Substitutions in a minibinder against a Prevotella Smr domain-containing protein

A phenylalanine on one strand of the target, cradled by two helices of the starting binder, was the landmark of this site. The target was an Smr domain-containing protein from Prevotella, and the binder an 85-residue design of four helices. All structures and changes in binding described here were computed, and none was measured at the bench.

Target sequence: MKIGDKVRFISEKGGGVVVGFQNNNIAIVEDEDGFQVPTQVQDLVVVNDDKQAKMLSGATTPKIQEPDIPASHANAMANAPVAQNCNVPKALHVYERENSDQINLYLGFVPKDKQNISKTEFFMYLINDCNFFLSFTYSLQQGDDYKLLAHNVLEPNTKLLISKLTLDDVQDFQNGAIQINAYKTDKPFKLQPSLDVKLKVDPVKFYKLHTFRENDFFDEDALVMSVVENGVPMKTLTIEADDLKEKIIEKQRIEITAPARTAHKRNDNEPLVVDLHIDELLDTTAGMSHTDMLNFQLDKFRETLESFKQKKGFKIIFIHGKGEGVLRNAIIRELRYKYKKYTYQDASFQEYGYGATQVTIH

Starting binder: GLEELLEELIDEFFLIVHNGGRYSRPRIVLRIARRVNREFLEEGDVENALRIRELARMEKRGKIDLLEMIDEIIDVLEEVIRRRQ

Predicted complex (target, then binder):
Amino acid sequence: MKIGDKVRFISEKGGGVVVGFQNNNIAIVEDEDGFQVPTQVQDLVVVNDDKQAKMLSGATTPKIQEPDIPASHANAMANAPVAQNCNVPKALHVYERENSDQINLYLGFVPKDKQNISKTEFFMYLINDCNFFLSFTYSLQQGDDYKLLAHNVLEPNTKLLISKLTLDDVQDFQNGAIQINAYKTDKPFKLQPSLDVKLKVDPVKFYKLHTFRENDFFDEDALVMSVVENGVPMKTLTIEADDLKEKIIEKQRIEITAPARTAHKRNDNEPLVVDLHIDELLDTTAGMSHTDMLNFQLDKFRETLESFKQKKGFKIIFIHGKGEGVLRNAIIRELRYKYKKYTYQDASFQEYGYGATQVTIH
Amino acid sequence: GLEELLEELIDEFFLIVHNGGRYSRPRIVLRIARRVNREFLEEGDVENALRIRELARMEKRGKIDLLEMIDEIIDVLEEVIRRRQ
């Protein structure tokens, strides 16, 4: 048994590749999911044949299939107010990814059923993987002219389903263009050039199963095409992206944030009690995922804290439920990492009937 | 180090929560989890390395969702880092 051998675990389903040894009796196996497992060599069987490797893959399938489009995005569009001041957005805080202030835009195609590629629908996404809002048009070429497919704003660090296709429909997407303007709503930003990107989608690729691969964007295998990478349209980088994968990279890190002070508020010494149970915040949760509900609860939490940020010493009690839930952990983490100046403590289950956290504003 | 990986996971946790199912790149957390597993092995902490792998396998099988997996991994990291103080 040596590094590079394909192996199967005796005591559990699955296998992997030997990537090292701790000693003569313990191999480090990188499993099918990319995790390393120290395993006694006697608990491994070397697989010398690709036919046997295929047999090891089948017992457990990931629970993935439907595109993960939250109903909240569709509802936001249906409920959007009529613009009064040329659609000037509210200056709300946007959750930013560190070092992501360059435009990164991708086009994604997810087969609904990869096992039936000839008959499946494909879900087509635009993926905004940067901290800017991207106002865009996507148009498909028809002869010398273009026909508008989609016009919208991609929120920072989100993806948007823009079409559903069959194989026959892919021909219509062969040549297109995306035009983009970038901005932020909650802070000044460095002006980005408007981008005009011509796109080619090769229909032949959709007939090949290996086109659709594991990726960071979807639970499902997908085709993900770069449209803009680090502010550079892919058409400008036509040639050697594949040849220069592992290239010299200068890295910049992090800057330190600078705080700012804002206007005054009245001081109020009475503790405020805010119940964050989802049934106290909403009359219905129909169509909401676990993540949608959590985001709504945390938005209420943040909104409450921001409302009182000028009231030194003010105490707010947030009722979130018993201490093993993701909501409690998310609140504590936000206080610990995003509101570092604020202090907090557990409030007793006995007093509030549920788990609660008291926050003191500083 | 483990502190850097913890910060990365916390940032991704908030991005996933804030953006919900619309988050652009939710599966990047699996790459971070693999790095946590390797870091624990390099430090000789086999128990926690195997714990991270088991959490990822539970998420793949649908026994926990992605947020629950991340939450548990963060708990493991916070506990290990706390003990070093």

That phenylalanine was target Phe35, which met binder helices 2 and 3. Helix 1 lay against target Tyr95, the following loop ran along target Asn157 to Lys159, and the start of helix 2 met an acidic target loop around Asp216. Each trial was made on, and compared with, the best design so far, called the reference.

Trial 1. F14W, H18I and D71E together gave a predicted gain and became the reference. In binder helix 1, the larger Trp14 kept target Tyr95 and Glu334 while exchanging Arg333 and Lys338 for Arg302. Binder Ile18 also stayed on the tyrosine, a suitable partner for a nonpolar side chain, but lost a backbone hydrogen bond to target Asn295. In helix 4, Glu71 only grazed target Arg333, where the aspartate had made a salt bridge, and gave up target Asn329. Better packing around the tyrosine may have outweighed these losses, though no substitution was tested alone.

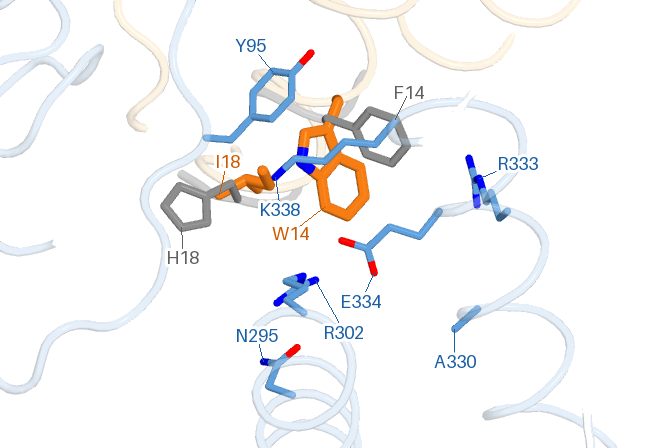
F14W and H18I near target Tyr95, Asn295, Arg302 and Glu334, with old side chains gray, new ones orange and target residues blue. Here and below, any dashes link polar atoms that lie close in one sampled model; some don't hold up in repeat predictions, and the text doesn't count them.

Trial 2. With L15I, S24A and D75K, predicted affinity fell sharply. Binder Leu15 had rested on target Tyr95 and Arg97, and binder Asp75, in helix 4, had paired with target Arg336. In the binder loop, Ser24 had hydrogen bonded to target Asp129 and, through its backbone, to Asn157. The binder took a different pose, with none of the new residues in lasting contact. Altered branching, the missing hydroxyl or the reversed charge could each have been responsible.

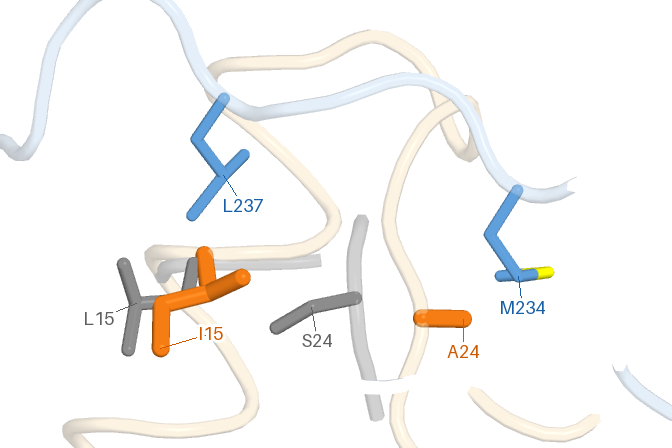
S24A and L15I, shown with target Met234 and Leu237.

Trial 3. I10L and D11E, both in helix 1, were strongly disfavored by the calculation. Binder Ile10 had leaned on target Tyr337, while binder Asp11 sat near the like charge of target Glu98. The variant could not be placed reliably, so there were no new contacts to explain why such conservative substitutions cost so much.

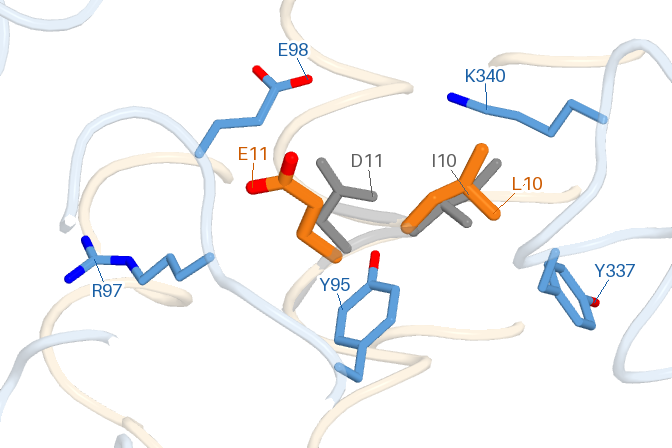
D11E and I10L, shown with target Tyr95, Arg97, Glu98 and Tyr337.

Trial 4. W14M, I18D and I74M brought a large predicted loss. Binder positions 14 and 18 both left target Tyr95 as the binder settled differently, with Met14 now against target Ile248 and Gln252 and Asp18 without a partner. Position 74, in helix 4, made no stable contact before or after. Putting a carboxylate where isoleucine had covered an aromatic ring was a plausible cause, but it was not isolated.

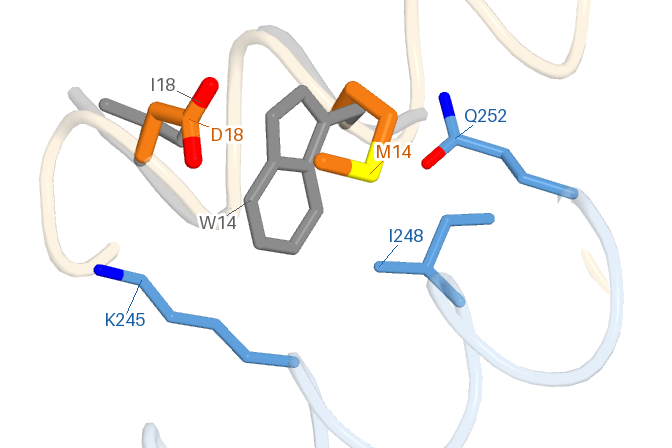
W14M and I18D, shown with target Lys245, Ile248 and Gln252.

Trial 5. The variant carrying E4S, R27Y and I28Y was predicted to bind worse. Early in helix 2, binder Arg27 had made a backbone hydrogen bond with target Asp216, packed against Phe218 and formed a salt bridge with Asp219. Binder Ile28 had only brushed the target, and position 4 was free in both designs. Neither tyrosine held a contact, and the pose shifted, parting binder Glu12 from target Arg97. Removing a positive charge from beside the acidic loop probably contributed.

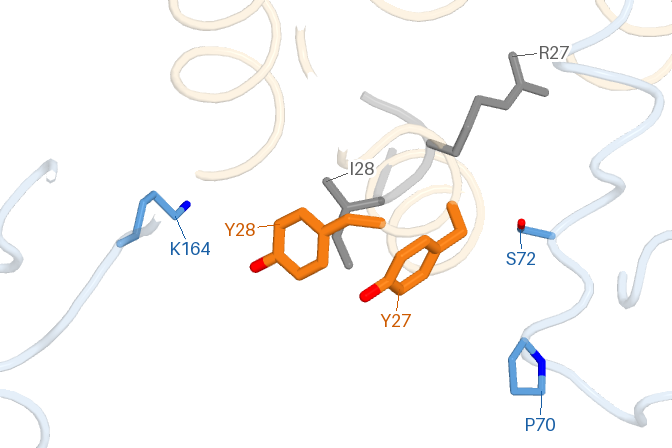
R27Y and I28Y, shown with target Pro70, Ser72 and Lys164.

Trial 6. E8K alone greatly reduced predicted binding. Binder Glu8, in helix 1, had no regular partner on the target, yet the lysine variant had no dependable pose. The contacts did not explain this, although a charge reversal might disturb the helix or the binder's overall electrostatics.

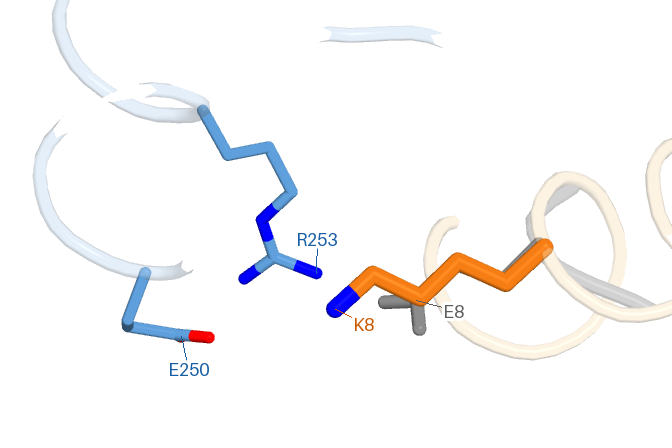
E8K, shown with target Glu250 and Arg253.

Trial 7. E8F, at the same position, was predicted to bind far worse. The phenylalanine found no lasting contact, but the binder slid, bringing its Leu30 onto target Phe35 and separating its Glu12 from target Arg97. Since both a cation and a neutral aromatic were disfavored, the glutamate itself may have mattered in some indirect way.

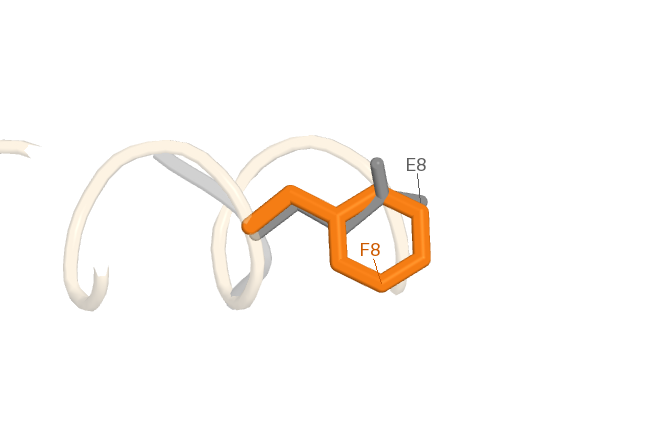
E8F, with no target residue near enough to draw.

Trial 8. Predicted affinity rose with I28A, which was carried forward. In helix 2, binder Ile28 had only skimmed target Arg97 and Asp216, whereas alanine packed against Asp216. The smaller side chain presumably let the helix sit more snugly on the acidic loop. The gain came despite loss of the salt bridge between binder Glu12 and target Arg97.

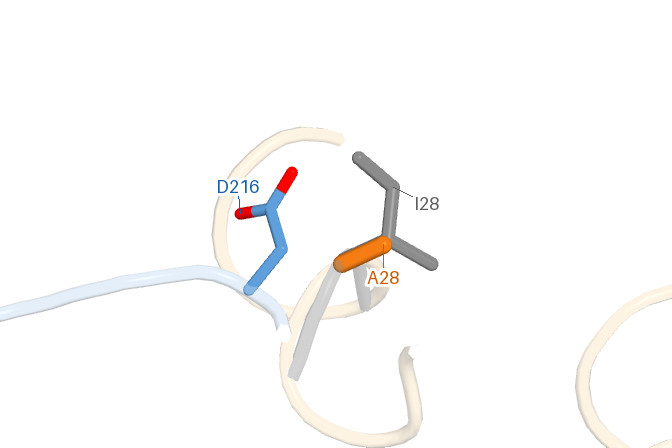
I28A, shown with target Asp216.

Trial 9. A large predicted loss followed L15I, I18M and L50K. Binder Leu15 and Ile18 had shared target Tyr95, and binder Leu50, in helix 3, had covered target Val37. No trustworthy pose emerged. Two nonpolar patches had been changed at once, one in shape and the other in charge, so their effects could not be separated.

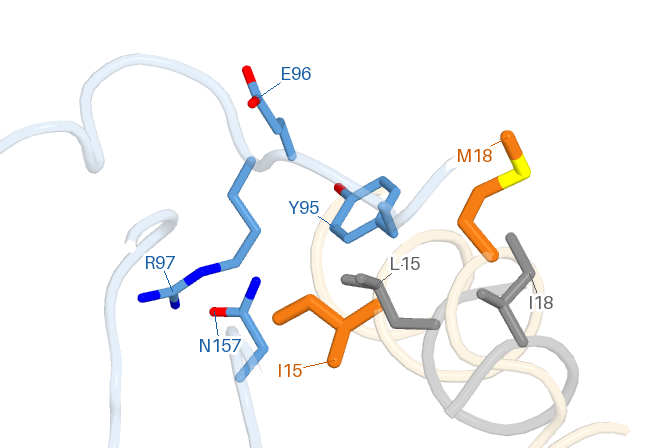
I18M and L15I, shown with target Tyr95, Glu96, Arg97 and Asn157.

Trial 10. R27E and R34N lowered predicted affinity steeply. Binder Glu27 lost the arginine's hold on target Asp216, Phe218 and Asp219. Farther along helix 2, Asn34 kept the hydrogen bond to the backbone of target Asp33 and the contact with Gly34, but no longer reached Phe35 or Glu214. The pose shifted, drawing binder Leu15 off target Tyr95 and Arg97. This acidic surface seemed to prefer long, positive side chains, in keeping with trial 5.

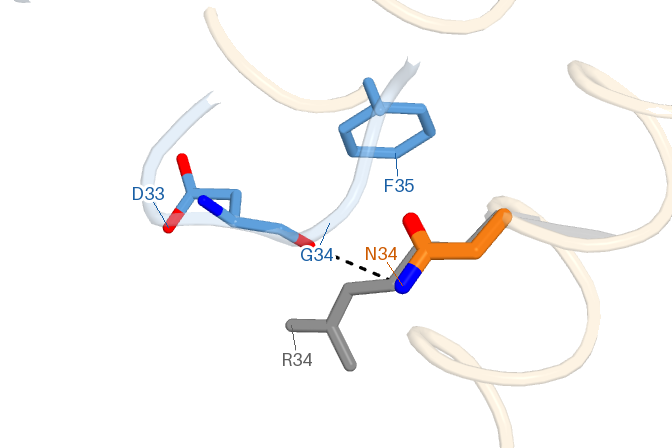
R34N, shown with target Asp33, Gly34 and Phe35.

Trial 11. A28N was heavily disfavored by the calculation. The binder alanine's packing against target Asp216 disappeared, and the binder adopted another pose in which asparagine had no stable partner. With isoleucine also predicted to be poorer than alanine, small size looked like the requirement here. Asparagine's weaker preference for helices may have added to the cost.

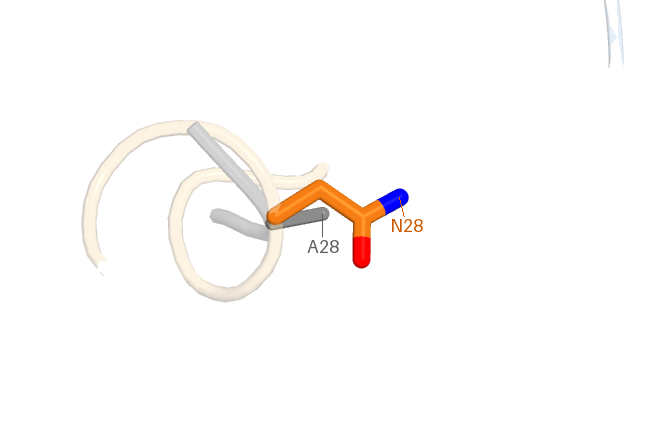
A28N, with no target residue within drawing range.

Trial 12. P26L reduced predicted binding. Binder Pro26, at the start of helix 2, had lain against target Phe217, while leucine met target Arg97 instead. In the shifted pose, binder Arg22 gained polar contacts with target Asn104 and Asp129, but binder Leu15 lost its packing. Proline probably served both to face the aromatic ring and to fix the turn into the helix.

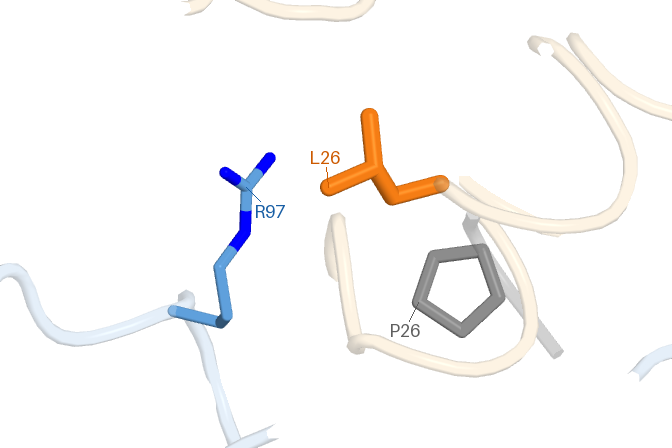
P26L, shown with target Arg97.

Trial 13. D11E and W14M together improved predicted binding and entered the reference. The longer binder Glu11 packed against target Arg97 and Glu98 and hydrogen bonded to the latter's backbone, although the like charges stayed close. Flexible Met14 kept the tryptophan's contact with target Tyr95. Target Arg97 also regained its salt bridge with binder Glu12 and formed a hydrogen bond with binder Tyr23. This richer polar network may explain the gain, but neither substitution could be credited alone. Each had appeared in a disfavored combination, in trials 3 and 4, suggesting that their companions or the earlier background had caused those losses.

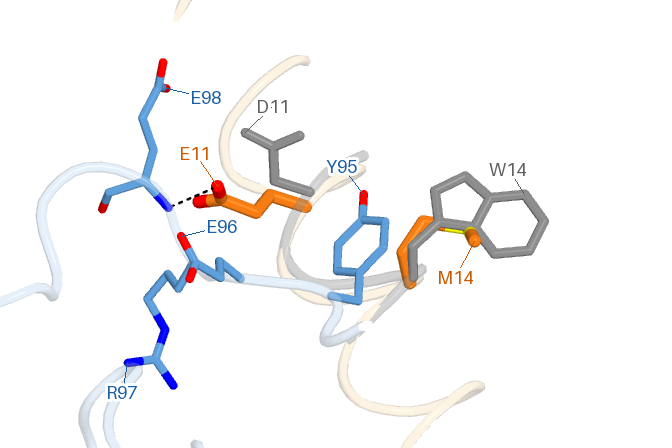
D11E and W14M, shown with target Tyr95, Glu96, Arg97 and Glu98.

Trial 14. With R22E, the design was predicted to bind much worse. In the binder loop, Arg22 had formed a salt bridge with target Glu155, lain along Thr158 and made a backbone hydrogen bond with Lys159. Glutamate merely grazed target Lys200 and Leu237 in a different pose. Repulsion from target Glu155 was the likely cause.

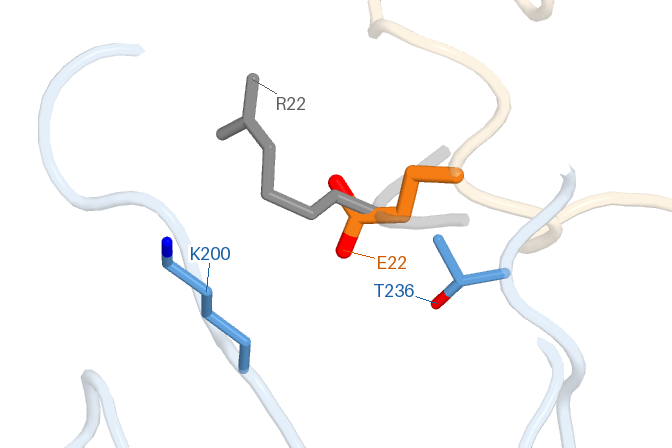
R22E, shown with target Lys200 and Thr236.

Trial 15. Combining R22E with L30A gave a large predicted loss. Binder Leu30, in helix 2, had made only glancing contact with target Phe35, and shortening it did not make up for reversing the charge opposite target Glu155. The variant's placement was too uncertain to interpret, but R22E alone had already sufficed for a large loss.

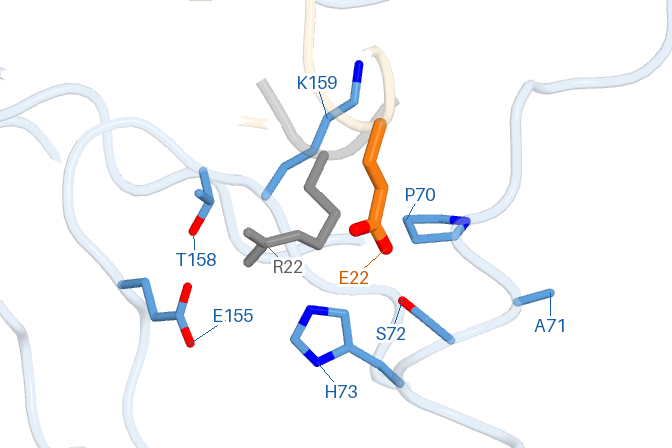
R22E, shown with target Ser72, Glu155, Thr158 and Lys159.

Trial 16. For L50K on its own, predicted affinity dropped sharply. Binder Leu50 had packed against target Val37, and lysine did not keep that contact. The pose shifted, also separating binder Arg27 from target Phe218 and binder Arg34 from target Glu214. A charged group apparently suited this nonpolar spot poorly, which could also account for trial 9.

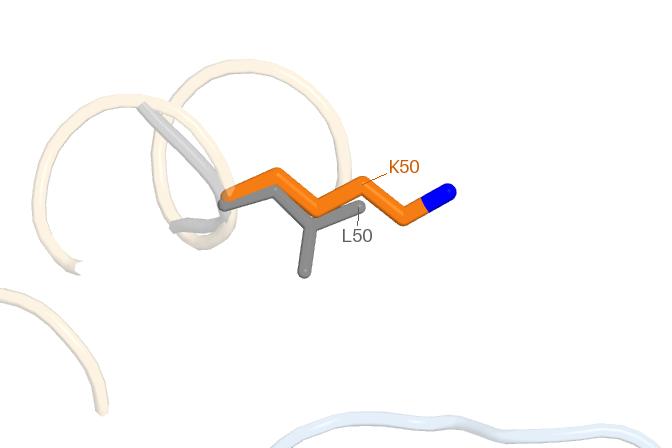
L50K, with no target residue close enough to show.

The best design was the reference from trial 13, carrying D11E, F14M, H18I, I28A and D71E relative to the start. It was predicted to bind far better than the starting binder, with a confidently modelled interface.

Final binder: GLEELLEELIEEFMLIVINGGRYSRPRAVLRIARRVNREFLEEGDVENALRIRELARMEKRGKIDLLEMIEEIIDVLEEVIRRRQ

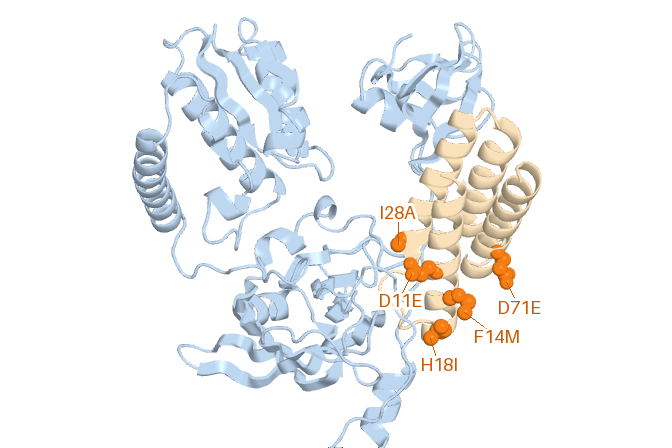
The whole final complex, with the target pale blue, the binder pale orange and side chains that differ from the start as orange spheres.

The predictions favored nonpolar packing at two patches. Binder Met14, Leu15 and Ile18 gathered around target Tyr95, supported by binder Glu11, Glu12 and Tyr23 at target Arg97. On the target strand from Phe35 to Pro38, the clearest need was a hydrophobic residue such as leucine at binder position 50. Binder Ala33, Leu41, Val46 and Ala56 also covered that strand but were never varied. The starting contacts of helix 4 were absent from the final interface.

Elsewhere, the calculation favored binder arginines facing target acids: Arg22 at Glu155 and, on evidence from combined substitutions, Arg27 at Asp219 and Arg34 at Glu214. It preferred proline at binder position 26 and a small alanine at 28, while the hydrogen-bonding Ser24 seemed worth keeping. The changes it disfavored included reversing those positive charges, enlarging position 28, putting lysine at 50 and replacing binder Glu8, which mattered to predicted binding even without a lasting contact with the target.